The target is a cupin from Alphaproteobacteria, possibly a single domain of the protein, with this sequence: MVLSFITSTPALADNQAGSDYARVVPVTKTEQTVTGQQIVYPAGNPNITSVVVTLQPGEETGRHLHSVPTFGYILDGELAISYEGSPEKTFKAGDGFVEALHTWHNGRAVGEKPVRILAVFIGSDAAPAVTRP

The binder is a nanobody of 120 residues, which starts from this sequence: QVQLQESGGGLVQPGGSLRLSCAASGSTEEVLRNGWYRQDPGKGRELVALIYSDGSTNYAGSVKGRFTISRDNAKNTVYLEMSSLKPEDTAVYYCNALILINKVLNVEFWGQGTQVTVSS

Co-folded model of the target and the binder:
């Protein structure tokens, strides 16, 4: 019978000796939005805005659209997004995506748990981050 | 939520005048600009006039000298005074507002529209 310790750690010297980016987990790499539009960076002076949006169970973002590239990342919970003209999509904690451009959509928390979303609007000085009906 | 409601549209003869109003309700965060746009069926929305928080204005060339945008901050209402109206001014008129929400997020809001018809 072989006794094995399950707690042996790999040599940590590699991390100290020059490991670069060893613990990188892909989130998003795309040229297109979640609805298949090509991503175009806005012209003009940069104006990046980032916020954390929390939706309690039963709450919705309300119908809105974006005119600038918008990166979303789910911090906690699960988000469902309905799109006018495209199938609904869902996103779970750890998912990142680039939201649809010029497309009316509405987000809601899935189930009985809040959803928390980091939203990053990659905008310019004259463009709205969000348009309401 | 912020809501915008237009009023004052209607039928008018060429050369007539109308005053459109856009009343805002809901959160009274910082309004960065207000605007009026118009749209014919089957066409995109066309900018008509803008008013910025510092009071400066901008007009489409087709309405300059005939239309005046103004804002009454006490009533939280934006006006479009339209004079010397022409048949080509016939459209649905929409007001909009760009509002700074929670001191960080620029959010654009639209009204539902009011019909202006210029016909003899």
């Amino acid at each position: 019978m072989v006794l094995s310790f399950i707690t042996s750690t790999p040599a940590l010297a590699d991390n100290q000796a020059g490991s670069d980016y060893a613990r990188v987990v892909p989130v998003t790499k795309t040229e297109q939005t979640v609805t298949g539009q090509q991503i175009v960076y806005p012209a003009g002076n940069p104006n990046i805005t980032s916020v954390v949006v929390t939706l309690q169970p039963g709450e919705e973002t309300g119908r809105h659209l974006h005119s600038v590239p918008t990166f979303g990342y789910i911090l906690d919970g699960e988000l469902a997004i309905s799109y006018e003209g495209s199938p609904e999509k869902t996103f779970k904690a750890g998912d990142g995506f680039v939201e649809a451009l010029h497309t009316w959509h509405n987000g809601r928390a899935v189930g009985e748990k809040p959803v928390r979303i980091l939203a990053v609007f990659i905008g310019s000085d004259a463009a709205p981050a969000v348009t309401r009906p | 939520q912020v809501q915008l409601q237009e009023s004052g549209g209607g039928l008018v003869q060429p050369g007539g005048s109308l005053r459109l109003s856009c009343a805002a309700s809901g959160s009274t965060e910082e309004v960065l600009r207000n605007g009026w746009y118009r749209q014919d069926p089957g066409k995109g929305r066309e900018l008509v006039a803008l008013i910025y928080s510092d009071g400066s204005t901008n007009y489409a060339g087709s309405v300059k000298g005939r239309f005046t945008i103004s804002r009454d901050n006490a009533k939280n209402t934006v006006y479009l005074e339209m004079s010397s109206l022409k048949p080509e001014d016939t459209a649905v008129y929409y007001c909009n507002a760009l509002i700074l929400i929670n001191k960080v997020l620029n959010v654009e809001f639209w009204g539902q529209g009011t019909q202006v018809t210029v016909s003899s």

The site lies near the target's C-terminus, where a loop containing Pro128 and Ala129 leads into a short strand of Val130, Thr131 and Arg132. Residues are numbered sequentially along each chain, not by an antibody scheme. Every structure here is predicted, and every verdict on binding is computed from those structures rather than measured.

The nanobody meets this site with CDR3, its third complementarity-determining loop. Backbone pairs with backbone: binder Asn106 hydrogen-bonds to target Ala129 and Val130, and binder Glu108 to Val130 and Arg132. Around them, the binder's Leu98 rests on the target's Pro128, its Leu105 on Phe121 and Val130, its Val107 on Val130 and Arg132, and its Phe109 on Arg132. Each candidate is compared with the working design, the best found so far.

What happens when the binder receives Ile101Glu in CDR3? The replacement is predicted to stabilize the complex. Isoleucine has no lasting contact with the target, whereas glutamate forms a salt bridge with target Arg132. Pairing opposite charges is the likely source of the gain, and Glu101 enters the working design.

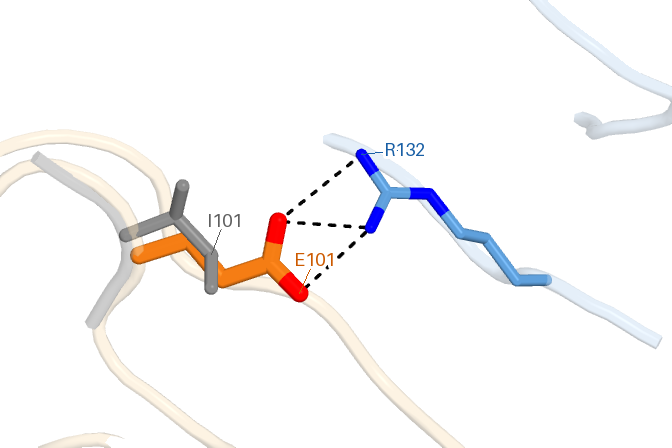
Ile101Glu is shown beside target Arg132, with the old side chain in gray, the new one in orange and the target's residues in blue. Each close-up shows one of several predicted models, with close polar atoms joined by dashes; only those that persist from model to model count as bonds in the text.

How does Asn106Ser fare, in the stretch that pairs with the target's backbone? Predicted binding is essentially unchanged. Serine keeps the backbone hydrogen bonds to target Ala129 and Val130 and adds a bond to the backbone of Ala129, to no evident benefit. The working design keeps Asn106.

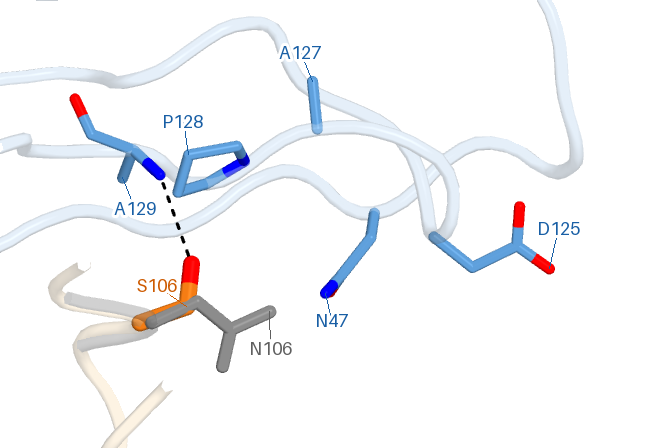
Asn106Ser appears with target Asn47, Asp125, Ala127, Pro128 and Ala129.

What about Glu108Tyr, which trades an acid for an aromatic ring? This candidate is predicted to destabilize the complex severely. Besides its backbone pairing, Glu108 lies against target Pro128 and Thr131 and hydrogen-bonds to Thr131. With tyrosine the binder cannot be placed reliably, so we can only suspect that the ring upsets this arrangement. Glu108 stays.

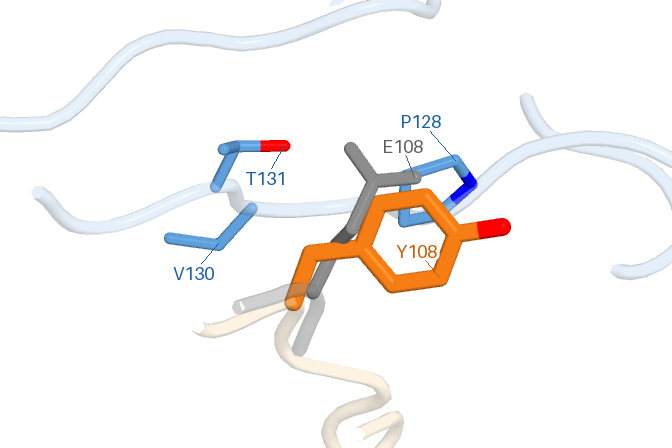
Glu108Tyr is drawn with target Pro128, Val130 and Thr131.

And if tyrosine goes elsewhere in the loop, as Glu101Tyr? It is predicted to diminish binding. The salt bridge to target Arg132 disappears, and no steady contact takes its place. Aromatic rings can stack on arginine, but here the negative charge seems to be what counts, and Glu101 is retained.

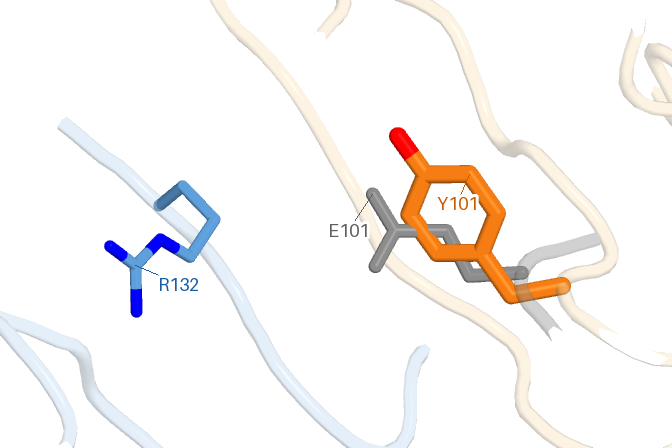
Glu101Tyr is shown near target Arg132.

What does the much larger side chain of Asn106Trp do? A steep fall in binding is predicted. Asparagine sits with its backbone bonded to target Ala129 and Val130, while the tryptophan candidate yields no trustworthy structure of the complex. Since serine is tolerated, a reasonable inference is that there is little room so close to the target's backbone. The candidate is set aside.

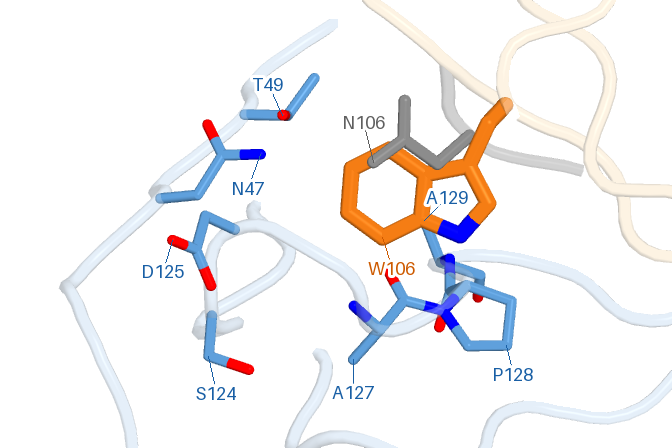
Asn106Trp is laid onto the working design's pose, among target residues including Asn47, Thr49, Pro128 and Ala129.

How does the same side chain behave earlier in CDR3, as Leu98Trp? It is predicted to boost binding greatly. Leucine touches only target Pro128, but tryptophan extends along the target's loop over Ala126, Ala127 and Pro128, and binder Asn106 now rests against Pro128 too. The broad indole ring probably suits the small nonpolar side chains of this loop. Trp98 joins Glu101 in the working design.

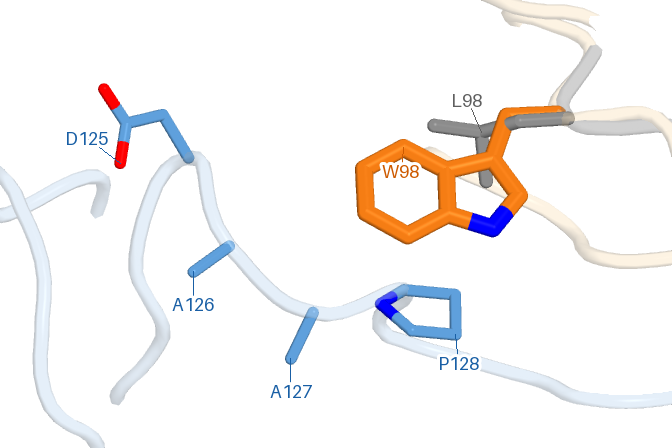
Leu98Trp is seen with target Asp125, Ala126, Ala127 and Pro128.

What follows from making Trp98Leu, Glu101Tyr and Val107Leu together? The combination is predicted to destabilize the complex sharply. It removes the tryptophan that covers the target's loop, the glutamate that pairs with target Arg132, and the valine that lies on Val130 and Arg132. No dependable pose remains to inspect. Leu98 and Tyr101 have each fared worse in single comparisons, so the loss tells us little about Leu107. None of these replacements is kept.

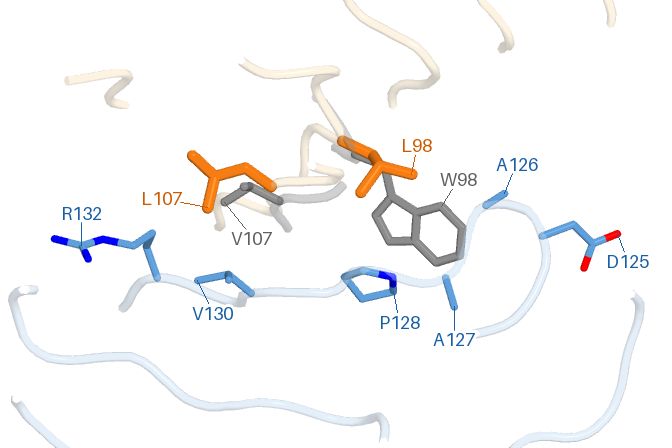
Trp98Leu and Val107Leu are shown with target Asp125 through Pro128, Val130 and Arg132.

What is the effect of Glu101Pro, which constrains the loop's backbone? Binding is predicted to diminish. Proline makes no persistent contact with the target, and although binder Leu105 picks up a contact with target Ala129, that apparently does not make up for the lost salt bridge to Arg132. Glutamate, now favored over isoleucine, tyrosine and proline, remains.

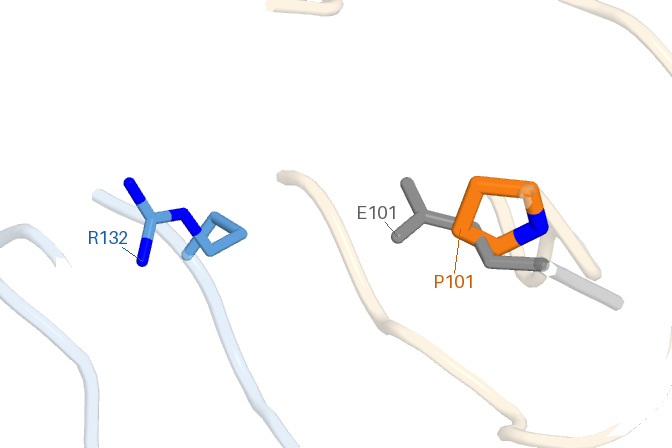
Glu101Pro is drawn next to target Arg132.

Where does Asn106Phe, with its single aromatic ring, leave us? The complex is predicted to be far less stable. In the working design, Asn106 nestles against target Pro128 while pairing with Ala129 and Val130. With phenylalanine the binder's placement is uncertain, as it is with tryptophan, which again suggests crowding. Asparagine holds its place.

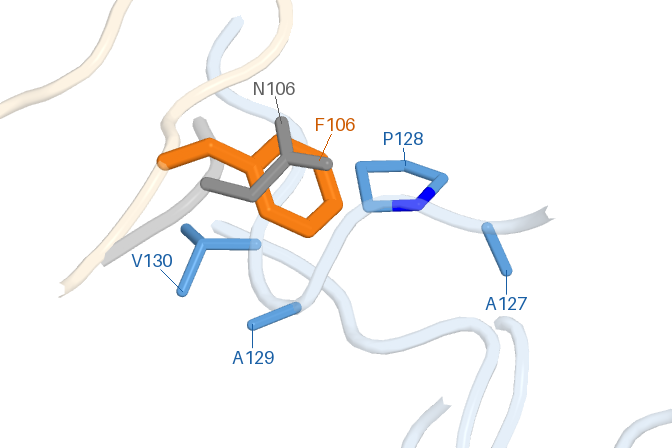
Asn106Phe is overlaid on the working design's pose, with target Ala127 through Val130.

What do Thr28Ile in CDR1 and Leu105Ile and Phe109Tyr in CDR3 do as a set? Together they are predicted to boost binding. Binder residue 28 has no steady contact with the target in either form. Residue 105 stays on target Phe121 but exchanges Val130 for Val51, and Tyr109 lies on target Arg132 as phenylalanine does. Isoleucine may fit this hydrophobic patch better, but no replacement is tested alone, so none can take the credit. All three pass into the working design.

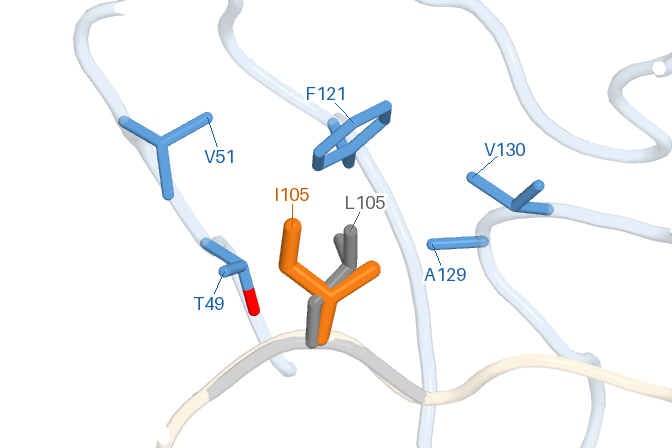
Leu105Ile appears with target Thr49, Val51, Phe121, Ala129 and Val130.

How about combining Val104Asp, Glu108Arg and Tyr109Trp? This candidate is predicted to diminish binding drastically. In the working design, Val104 touches target Thr49, Glu108 bonds to target Thr131, and Tyr109 rests on target Arg132, whereas the new complex is too uncertain to read. Putting a charge in place of valine, reversing another charge and enlarging a ring could each contribute, and we cannot separate them. The set is discarded.

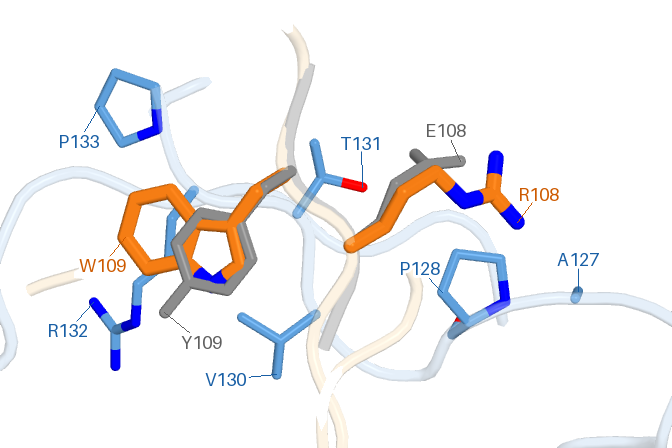
Glu108Arg and Tyr109Trp are laid onto the working design's pose, with target Ala127, Pro128 and Val130 through Pro133.

What does Glu108Tyr do now that the loop around it has changed? Once more it is predicted to destabilize the complex greatly, and this time there is a pose to examine. Tyrosine preserves the backbone pairing and still lies on target Pro128 and Thr131, but the hydrogen bond to Thr131 is gone. Binder Trp98 also loses touch with target Ala126 and Pro128, and binder Asn106 with Pro128. New contacts, from binder Gln1 to target Arg132 and binder Ile105 to target Val130, do not compensate. The ring seems both to cost a polar bond and to unsettle its neighbors, so Glu108 is kept.

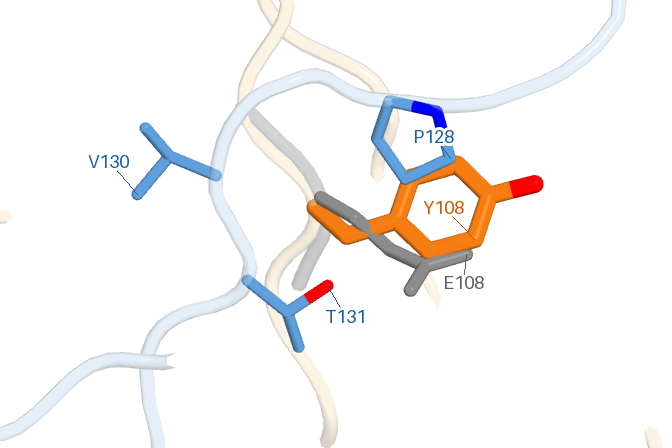
Glu108Tyr is shown alongside target Pro128, Val130 and Thr131.

What comes of Val107Thr, which swaps a methyl group for a hydroxyl? The predicted stability of the complex holds about level. Threonine lies on target Val130 and Arg132 just as valine does, and binder Ile105 gains a contact with Val130. The shared branched shape may matter more here than polarity. With no clear gain, the working design retains valine.

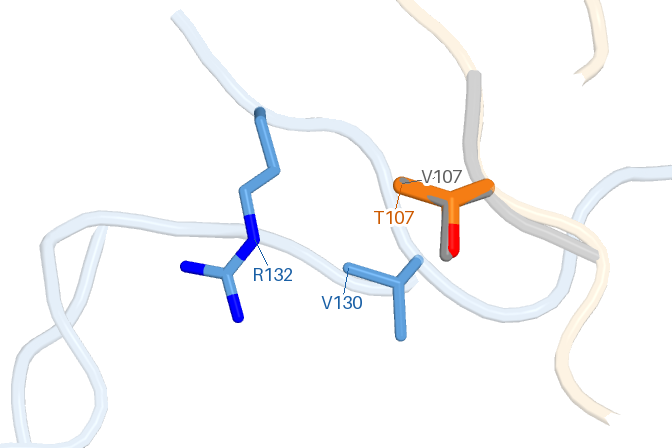
Val107Thr is drawn with target Val130 and Arg132.

How does Asn106Trp fare in the present working design? It is again predicted to diminish binding severely. Asparagine's close fit against target Pro128, Ala129 and Val130 gives way to a complex that cannot be modelled with confidence. The replacements adopted elsewhere have apparently made no room for a large ring, and the candidate is dropped.

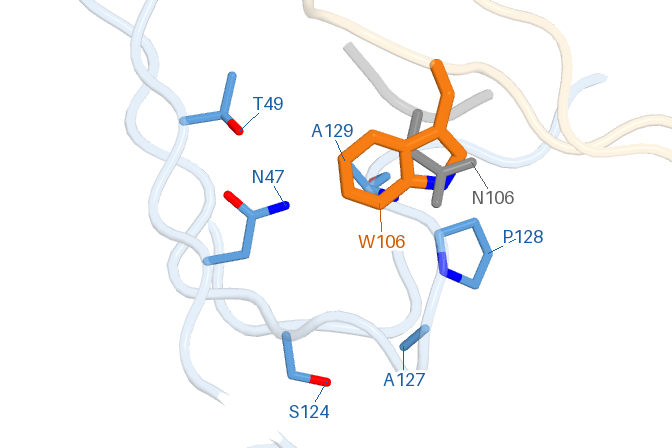
Asn106Trp is superimposed on the working design's pose, near target Asn47, Thr49, Ser124 and Ala127 through Ala129.

What about a small, branched side chain there, Asn106Thr? This is predicted to destabilize the complex, though less than the aromatic replacements do. Threonine keeps both the contact with target Pro128 and the backbone bonds to Ala129 and Val130, so the contacts do not explain the loss. Branching next to the backbone may be awkward where serine and asparagine fit. Asn106 stays.

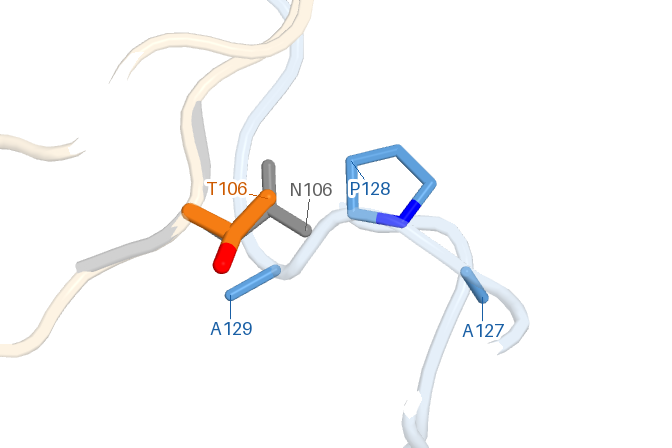
Asn106Thr is seen with target Ala127, Pro128 and Ala129.

What happens when one aromatic stands in for another, in Trp98Phe? The replacement is predicted to diminish binding. Like leucine, phenylalanine reaches target Pro128 but not Ala126 or Ala127. This suggests that tryptophan's advantage lies in its reach along the loop more than in aromatic character alone, and Trp98 is retained.

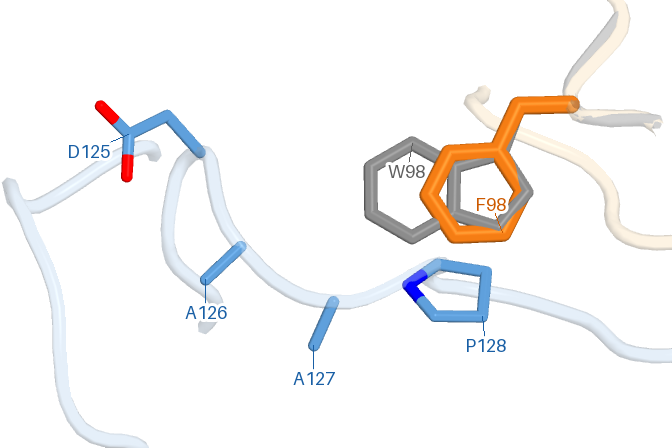
Trp98Phe appears beside target Asp125 through Pro128.

And what does Val107Gly do? A large loss of binding is predicted. Valine lies against target Val130 and Arg132, while the glycine candidate has no reliably defined pose. Glycine removes that side chain and also loosens the backbone between the hydrogen-bonded binder residues 106 and 108, and either effect could be responsible. Val107 remains.

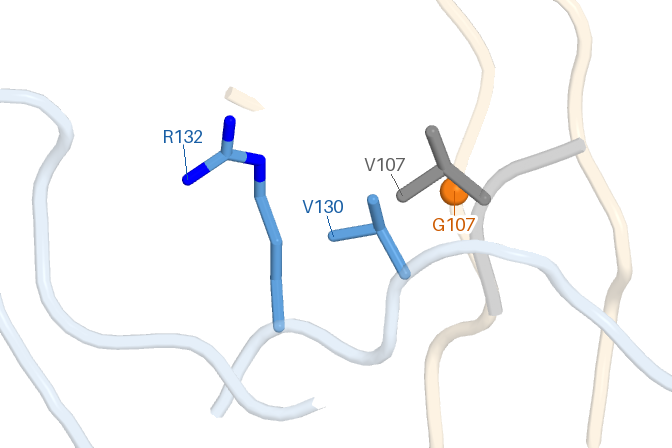
Val107Gly is laid onto the working design's pose, with target Val130 and Arg132.

The best design overall carries Thr28Ile, Leu98Trp, Ile101Glu, Leu105Ile and Phe109Tyr. It is predicted to bind far better than the starting nanobody, through a confidently modelled interface, and has this sequence: QVQLQESGGGLVQPGGSLRLSCAASGSIEEVLRNGWYRQDPGKGRELVALIYSDGSTNYAGSVKGRFTISRDNAKNTVYLEMSSLKPEDTAVYYCNAWILENKVINVEYWGQGTQVTVSS

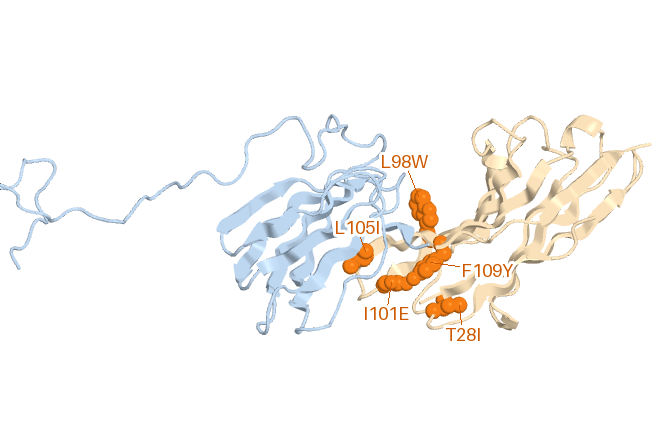
The whole final complex is shown with the target in pale blue, the binder in pale orange and the side chains that differ from the start as orange spheres.

What, then, does this target want from a binder? The predictions favor a CDR3 whose residues 106 to 108 pair backbone to backbone with the target between Ala129 and Arg132. Within that stretch they favor a small polar residue, asparagine or serine, at 106, valine or the similarly shaped threonine at 107, and glutamate at 108 to hydrogen-bond with target Thr131. Around it, they favor tryptophan at 98 to span target Ala126 to Pro128, and glutamate at 101 to pair with target Arg132. The best design also sets Val104 on target Thr49, Ile105 on target Val51 and Phe121, and Tyr109 on target Arg132, though their separate contributions are untested.

The predictions argue against aromatic rings at binder position 106 and, less strongly, threonine there. They also disfavor glycine at 107, tyrosine at 108, shrinking residue 98 to leucine or phenylalanine, and giving up the negative charge at 101.